Designing a helical binder for lysozyme

A binder for this lysozyme has to cover a helical surface where leucine, isoleucine and methionine sit among threonine, asparagine and lysine. Burying greasy side chains is favorable, but stripping water from their polar neighbors has a cost, and the problem is to balance the two. All structures and binding outcomes here come from computation rather than experiment.

Target sequence: MEFFTDRLRQELTTDEGCRYETYLCSENKLTGGIGHLILGTDEEYDKPIGSSISKERVTEWFEKDIQMTLDDCKKVYEDWDNMHEEVKLICANMMFQLGRPRYSGFKKKIQAVKDKQWLEAANQMQDSRWYNQTKNRADRLITRMKNIATIATLDMINDV

Starting binder: QPPADDDDDDDDAAAADPASPDGRGILDARYDDFFDLLQEFQRQYRRARGDPGAKLRLLRKYAPTLKDKYKRYVDAYLSLQ

The binder has an aspartate-rich N-terminal loop and two helices that face the target. Each candidate is compared with the parent sequence, meaning the best design so far. Substitutions are always in the binder, and any residue numbered above 81 belongs to the target.

The first candidate combines Q1->N, Y31->Q and Q42->L. Loop residue Q1 rests against target Q97, while Y31 and Q42 in helix 1 hydrogen-bond to K146 and T153, respectively. The predicted interface is far better, and this becomes the parent sequence. The binder shifts, N1 and Q31 have no lasting contacts, and both L42 and F35 meet target L119. Covering that leucine plausibly outweighs the lost hydrogen bonds, though no single substitution can take the credit.

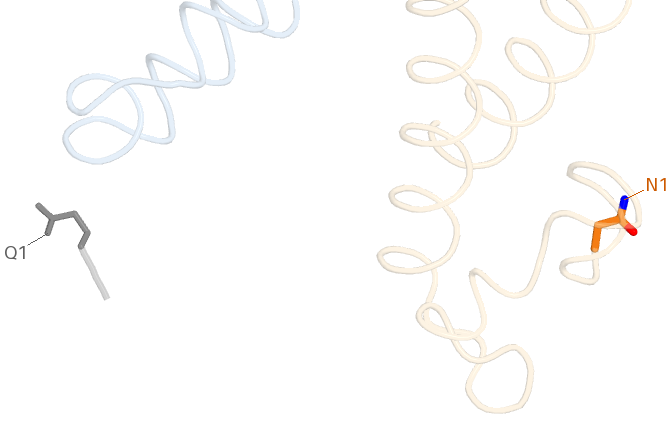
Q1->N, with the old binder overlaid on the new pose and no target residue near enough to draw; close-ups show old side chains gray, new ones orange and target residues blue. The close-ups each come from a single predicted structure, whose polar contacts are dashed; the text follows the consensus of the predictions, so the two can differ.

Next come D6->V, D8->N and F35->Y. Neither aspartate has a steady partner, and F35 lies against target L119 and K146. Here the substitutions are predicted to keep binding about steady, so the parent stays. Y35 keeps both contacts and hydrogen-bonds to T150. In the shifted pose, V6 touches target E27, N8 bonds to the backbone of target D15, and binder D9 meets N136 and forms a salt bridge with R140. The added contacts bring no evident gain.

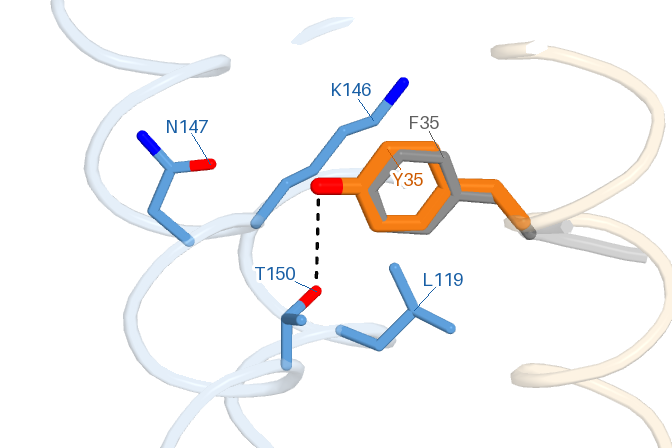
F35->Y beside target L119, K146, N147 and T150.

Another candidate carries Q39->Y, L59->V and Y70->K. Q39 touches L119 and hydrogen-bonds to N123; in helix 2, L59 covers M156, I157 and V160, and Y70 covers T150 and L154. Incorporating these is expected to reduce affinity. Y39 loses the hydrogen bond and V59 loses M156, while K70 keeps its neighbors. Elsewhere, binder L38 leaves A149, and L66 and K67 leave I157, although F41 gains M156 and I157 and K67 bonds to N158. A looser overall fit may be responsible.

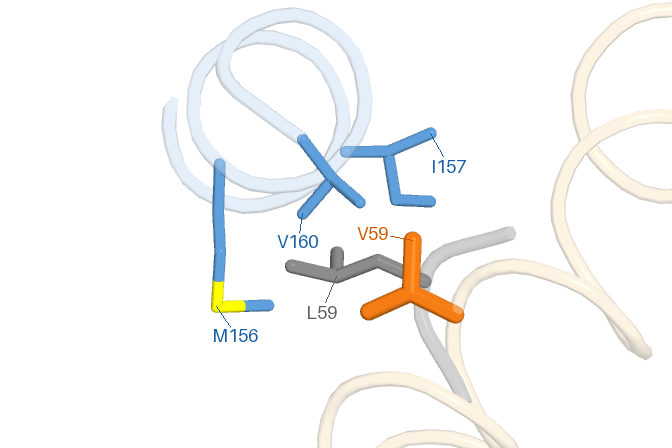
L59->V beside target M156, I157 and V160.

Now take F35->W, L59->A and L66->R. F35 contacts L119 and K146, L59 spans M156, I157 and V160, and L66 leans on I157. The computed interface is far worse than the parent's. No reliable binding pose emerges, so it is only an inference that shrinking one leucine and swapping another for a charge leaves I157 poorly covered.

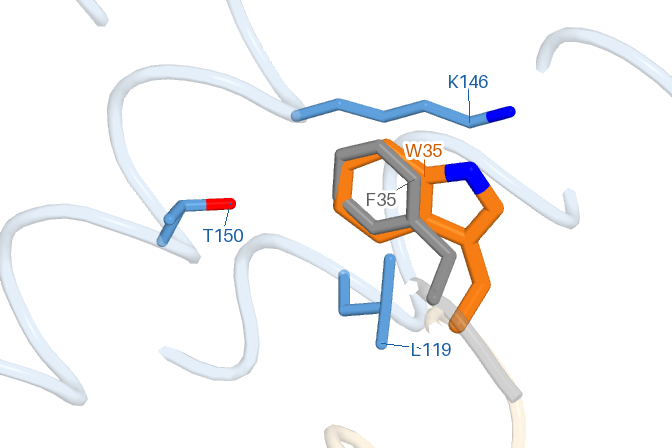
F35->W with target L119, K146 and T150.

F34->Q, F35->L and Q39->H all fall in helix 1, where F34 touches T150, F35 touches L119 and K146, and Q39 reaches L119 and N123. Here the substitutions sharply lower predicted binding. The binder cannot be placed with confidence, perhaps because two adjacent aromatic rings disappear together.

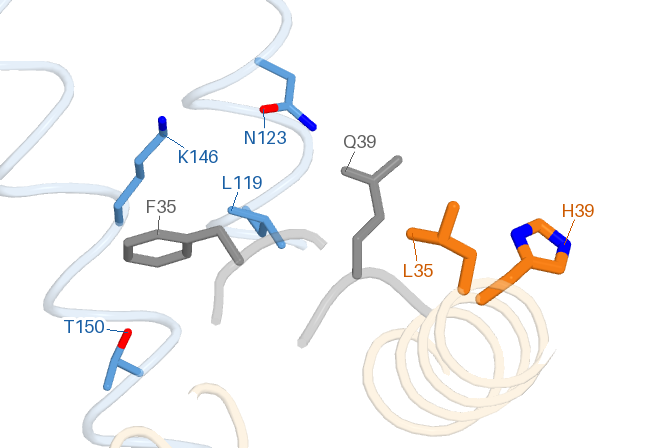
F35->L and Q39->H overlaid on the parent pose, near target L119, N123, K146 and T150.

The next set is F35->H, R46->K and L66->E. F35 sits against L119 and K146, R46 against Q117, and L66 against I157. Incorporating them is expected to reduce affinity greatly. The pose is uncertain, but histidine and glutamate are plausibly too polar for the target's leucine and isoleucine.

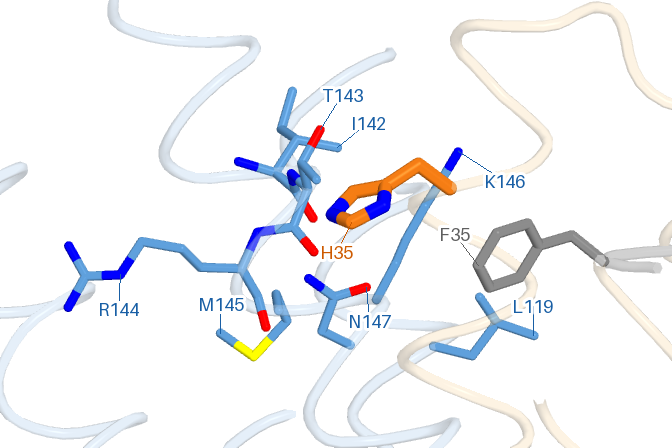
F35->H overlaid on the parent pose, with target L119 and I142 through N147.

F34->W, L59->A and Y70->D replace the ring on T150, the leucine over M156, I157 and V160, and the ring on T150 and L154. The modelled interface is far worse than the parent's, with no dependable pose. Alanine and aspartate offer much less nonpolar surface, and tryptophan may crowd its site, but these effects cannot be separated.

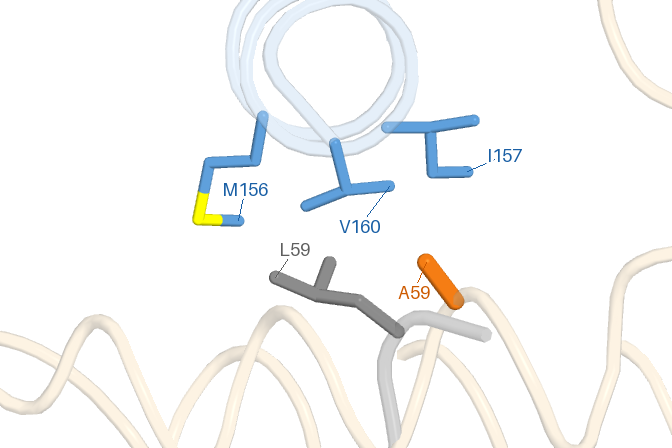
L59->A overlaid on the parent pose, facing target M156, I157 and V160.

Consider D7->S, L38->M and L59->K. D7 has no steady partner, L38 in helix 1 contacts L119, A149 and T153, and L59 contacts M156, I157 and V160. Here the substitutions raise predicted binding, and all three enter the parent sequence. S7 stays free, while M38 keeps the old contacts and adds T150. K59 retains M156 and V160, and as the pose shifts, binder F41 picks up M156 and I157. Flexible methionine may fit the surface more closely, while lysine's long carbon stem may stand in for leucine.

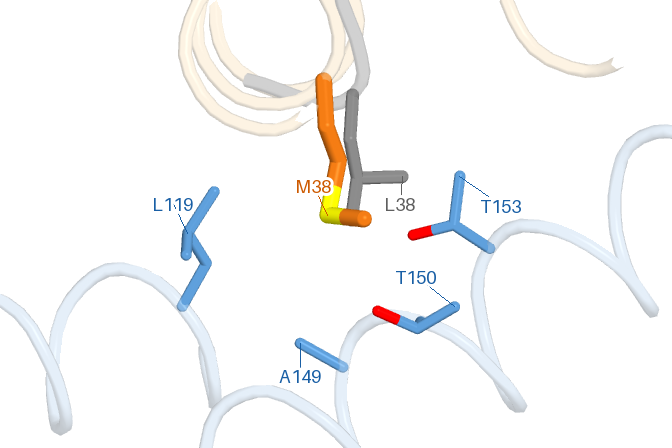
L38->M among target L119, A149, T150 and T153.

D5->Q, D8->N and D12->Q neutralize loop aspartates that have no stable target contacts. Incorporating them is expected to leave affinity about the same, and the parent is kept. The pose moves, but the amides find no partners either, suggesting that these charges matter little.

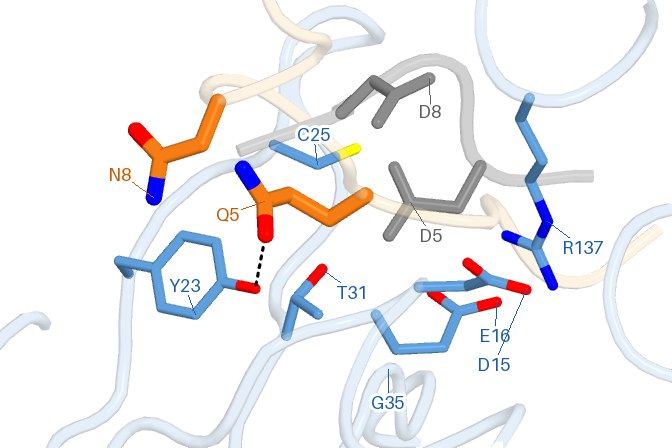
D5->Q and D8->N, with target residues including D15, E16 and R137.

With A4->V, F34->D and A63->Y, the residues replaced are an unengaged loop alanine, the ring on T150, and a helix 2 alanine against I157. The predicted interface is far worse, and no trustworthy pose is found. Aspartate would be costly to bury, and tyrosine may not fit where a methyl group sits.

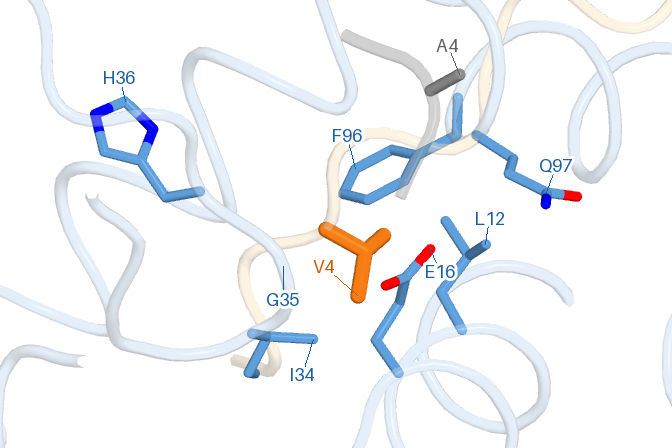
A4->V overlaid on the parent pose, near target residues including E16, F96 and Q97.

N1->L, D12->Q and R47->A change two loop positions and one in helix 1, none in steady contact with the target. Here computed binding holds roughly level, so the parent stands. In the shifted pose L1 only grazes target E16, and the other two remain free, which probably explains the lack of effect.

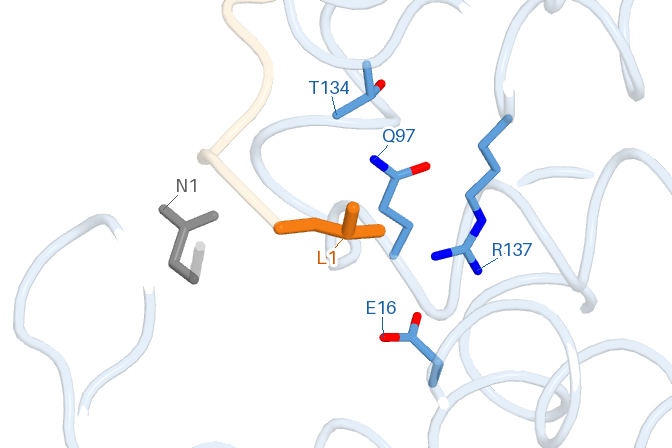
N1->L, with the old binder overlaid on the new pose, near target E16, Q97, T134 and R137.

Next are D8->N, F35->Y and K67->R. D8 is unengaged, F35 meets L119 and K146, and K67 lies along I157. Incorporating these is not expected to alter affinity appreciably, and they are not carried forward. The pose shifts, N8 stays free, and Y35 keeps only K146. R67 hydrogen-bonds to the backbone of I157 and V160, and binder K59 forms a salt bridge with D159. Polar gains may simply offset lost packing.

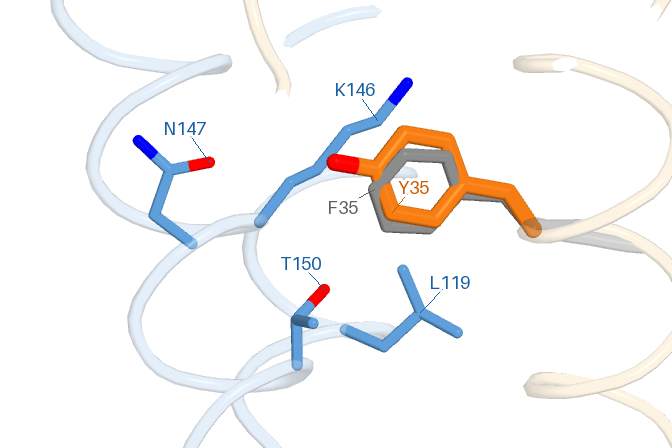
F35->Y with target L119, K146, N147 and T150.

N1->L, D9->N and D12->Q alter loop residues without lasting partners. The computed interface is about equal to that of the parent, which stays. The pose shifts and only L1 finds a contact, this time target I151. That the same leucine lands in different places suggests a loop with no preferred site.

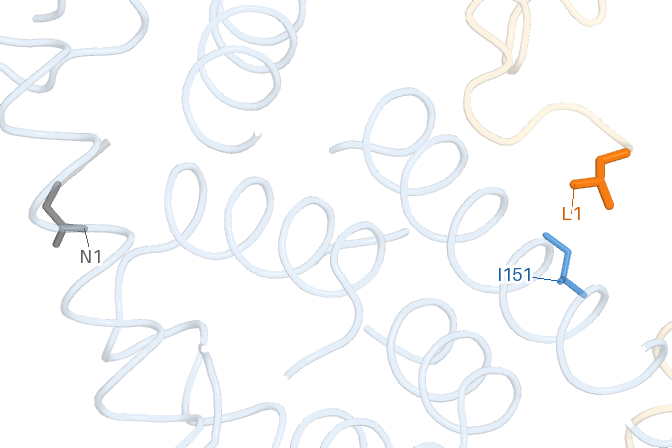
N1->L, with the old binder overlaid on the new pose, beside target I151.

Another candidate has F34->G, R60->G and L66->H. F34 rests on T150, R60 brushes V160, and L66 contacts I157. Here the substitutions lower predicted binding drastically, leaving no credible pose. The glycines may destabilize both helices, on top of the loss of hydrophobic side chains at 34 and 66.

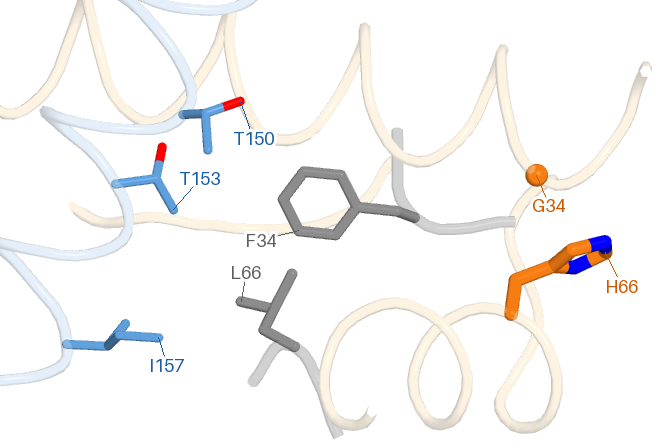
L66->H and F34->G overlaid on the parent pose, with target T150, T153 and I157.

D5->E, F35->V and A63->G replace a free loop aspartate, the ring on L119 and K146, and the methyl group on I157. Incorporating them is expected to reduce affinity. The binder shifts and E5 remains free. V35 loses K146 and scarcely reaches L119, while G63 only skims I157, so both seem too small for their sites.

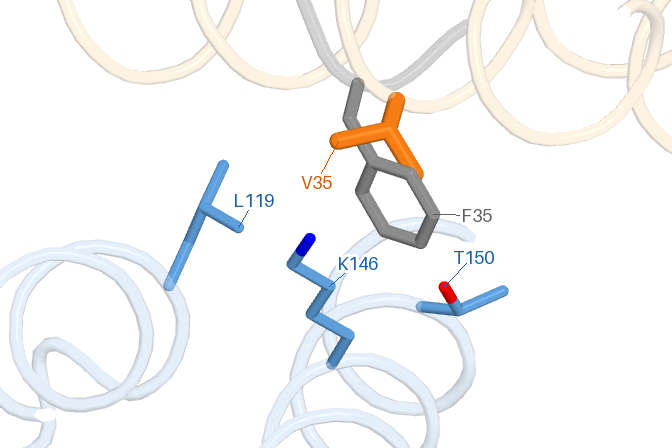
F35->V near target L119, K146 and T150.

Now consider D10->H, M38->W and Y70->M. D10 has no regular partner, M38 sits among L119, A149, T150 and T153, and Y70 covers T150 and L154. The modelled interface is far worse, with no convincing placement. Tryptophan may be too bulky for so central a position, though losing the Y70 ring could also matter.

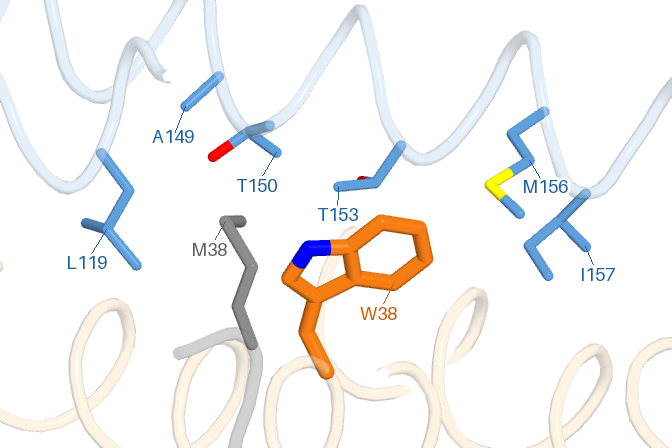
M38->W with target residues including L119, A149, T150 and T153.

P3->N, A4->I and D12->A affect loop residues that hold no steady target contact. Here predicted binding is essentially unchanged, and the parent is retained. The pose moves, yet none of the replacements engages the target, so their chemistry probably counts for little.

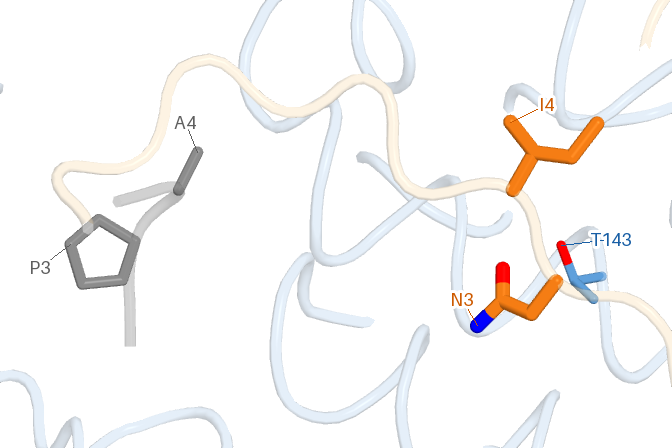
A4->I and P3->N, with the old binder overlaid on the new pose, near target T143.

A4->I, D5->Q and D6->V change consecutive loop residues, also without stable partners. Incorporating them is expected to make little difference to affinity, so the parent remains. Despite a shift in pose, this greasier stretch gains no lasting contact.

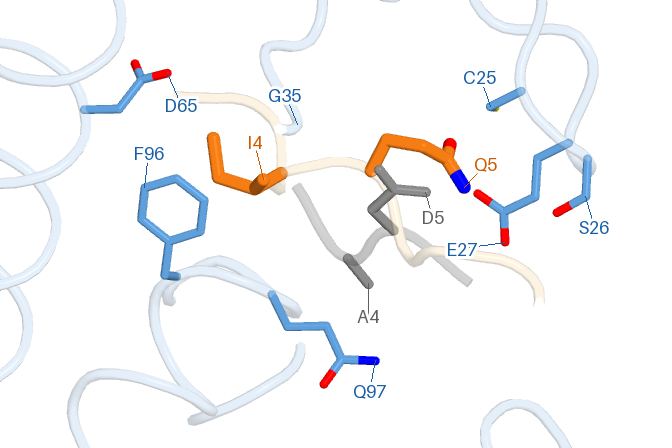
A4->I and D5->Q, with the old binder overlaid on the new pose, near target residues including E27, F96 and Q97.

The best design overall carries Q1->N, D7->S, Y31->Q, L38->M, Q42->L and L59->K. It is predicted to bind far better than the start, with a confidently modelled interface.

Final binder: NPPADDSDDDDDAAAADPASPDGRGILDARQDDFFDLMQEFLRQYRRARGDPGAKLRLKRKYAPTLKDKYKRYVDAYLSLQ

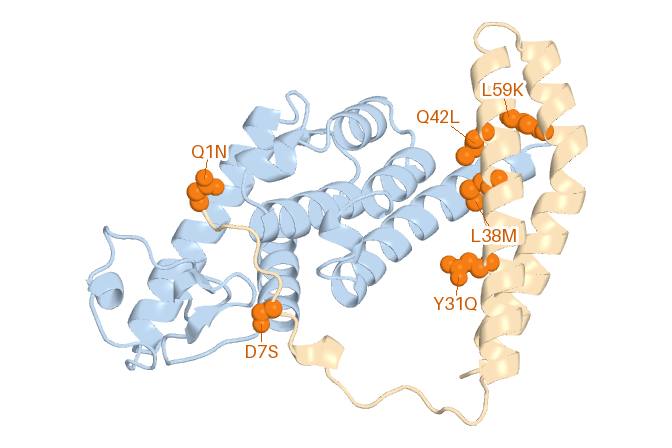
The final complex, with the target pale blue, the binder pale orange and side chains that differ from the start as orange spheres.

The predictions favor a largely nonpolar face across both binder helices, although grouped substitutions make each position's preference an inference. In helix 1, that means F34 on T150, phenylalanine or tyrosine at 35 beside L119 and K146, a flexible nonpolar residue such as methionine at 38, and L42 on L119. F41 and Y45 extend the cover to M156, while Q39 bonds to N123 and R46 meets Q117. In helix 2, they favor a long side chain such as lysine or leucine at 59, alanine at 63, L66 and a long basic residue at 67 around I157, and Y70 over T150 and L154.

They disfavor candidates that remove the rings at 34, 35 or 70, shorten 59, put polar residues at 66, place tryptophan at 34, 35 or 38, or swap A63 for glycine or tyrosine. Changes confined to the N-terminal loop bring no predicted gain, and extra hydrogen bonds or salt bridges do not reliably help. Close coverage of target L119 and the stretch from A149 to V160 appears to matter most.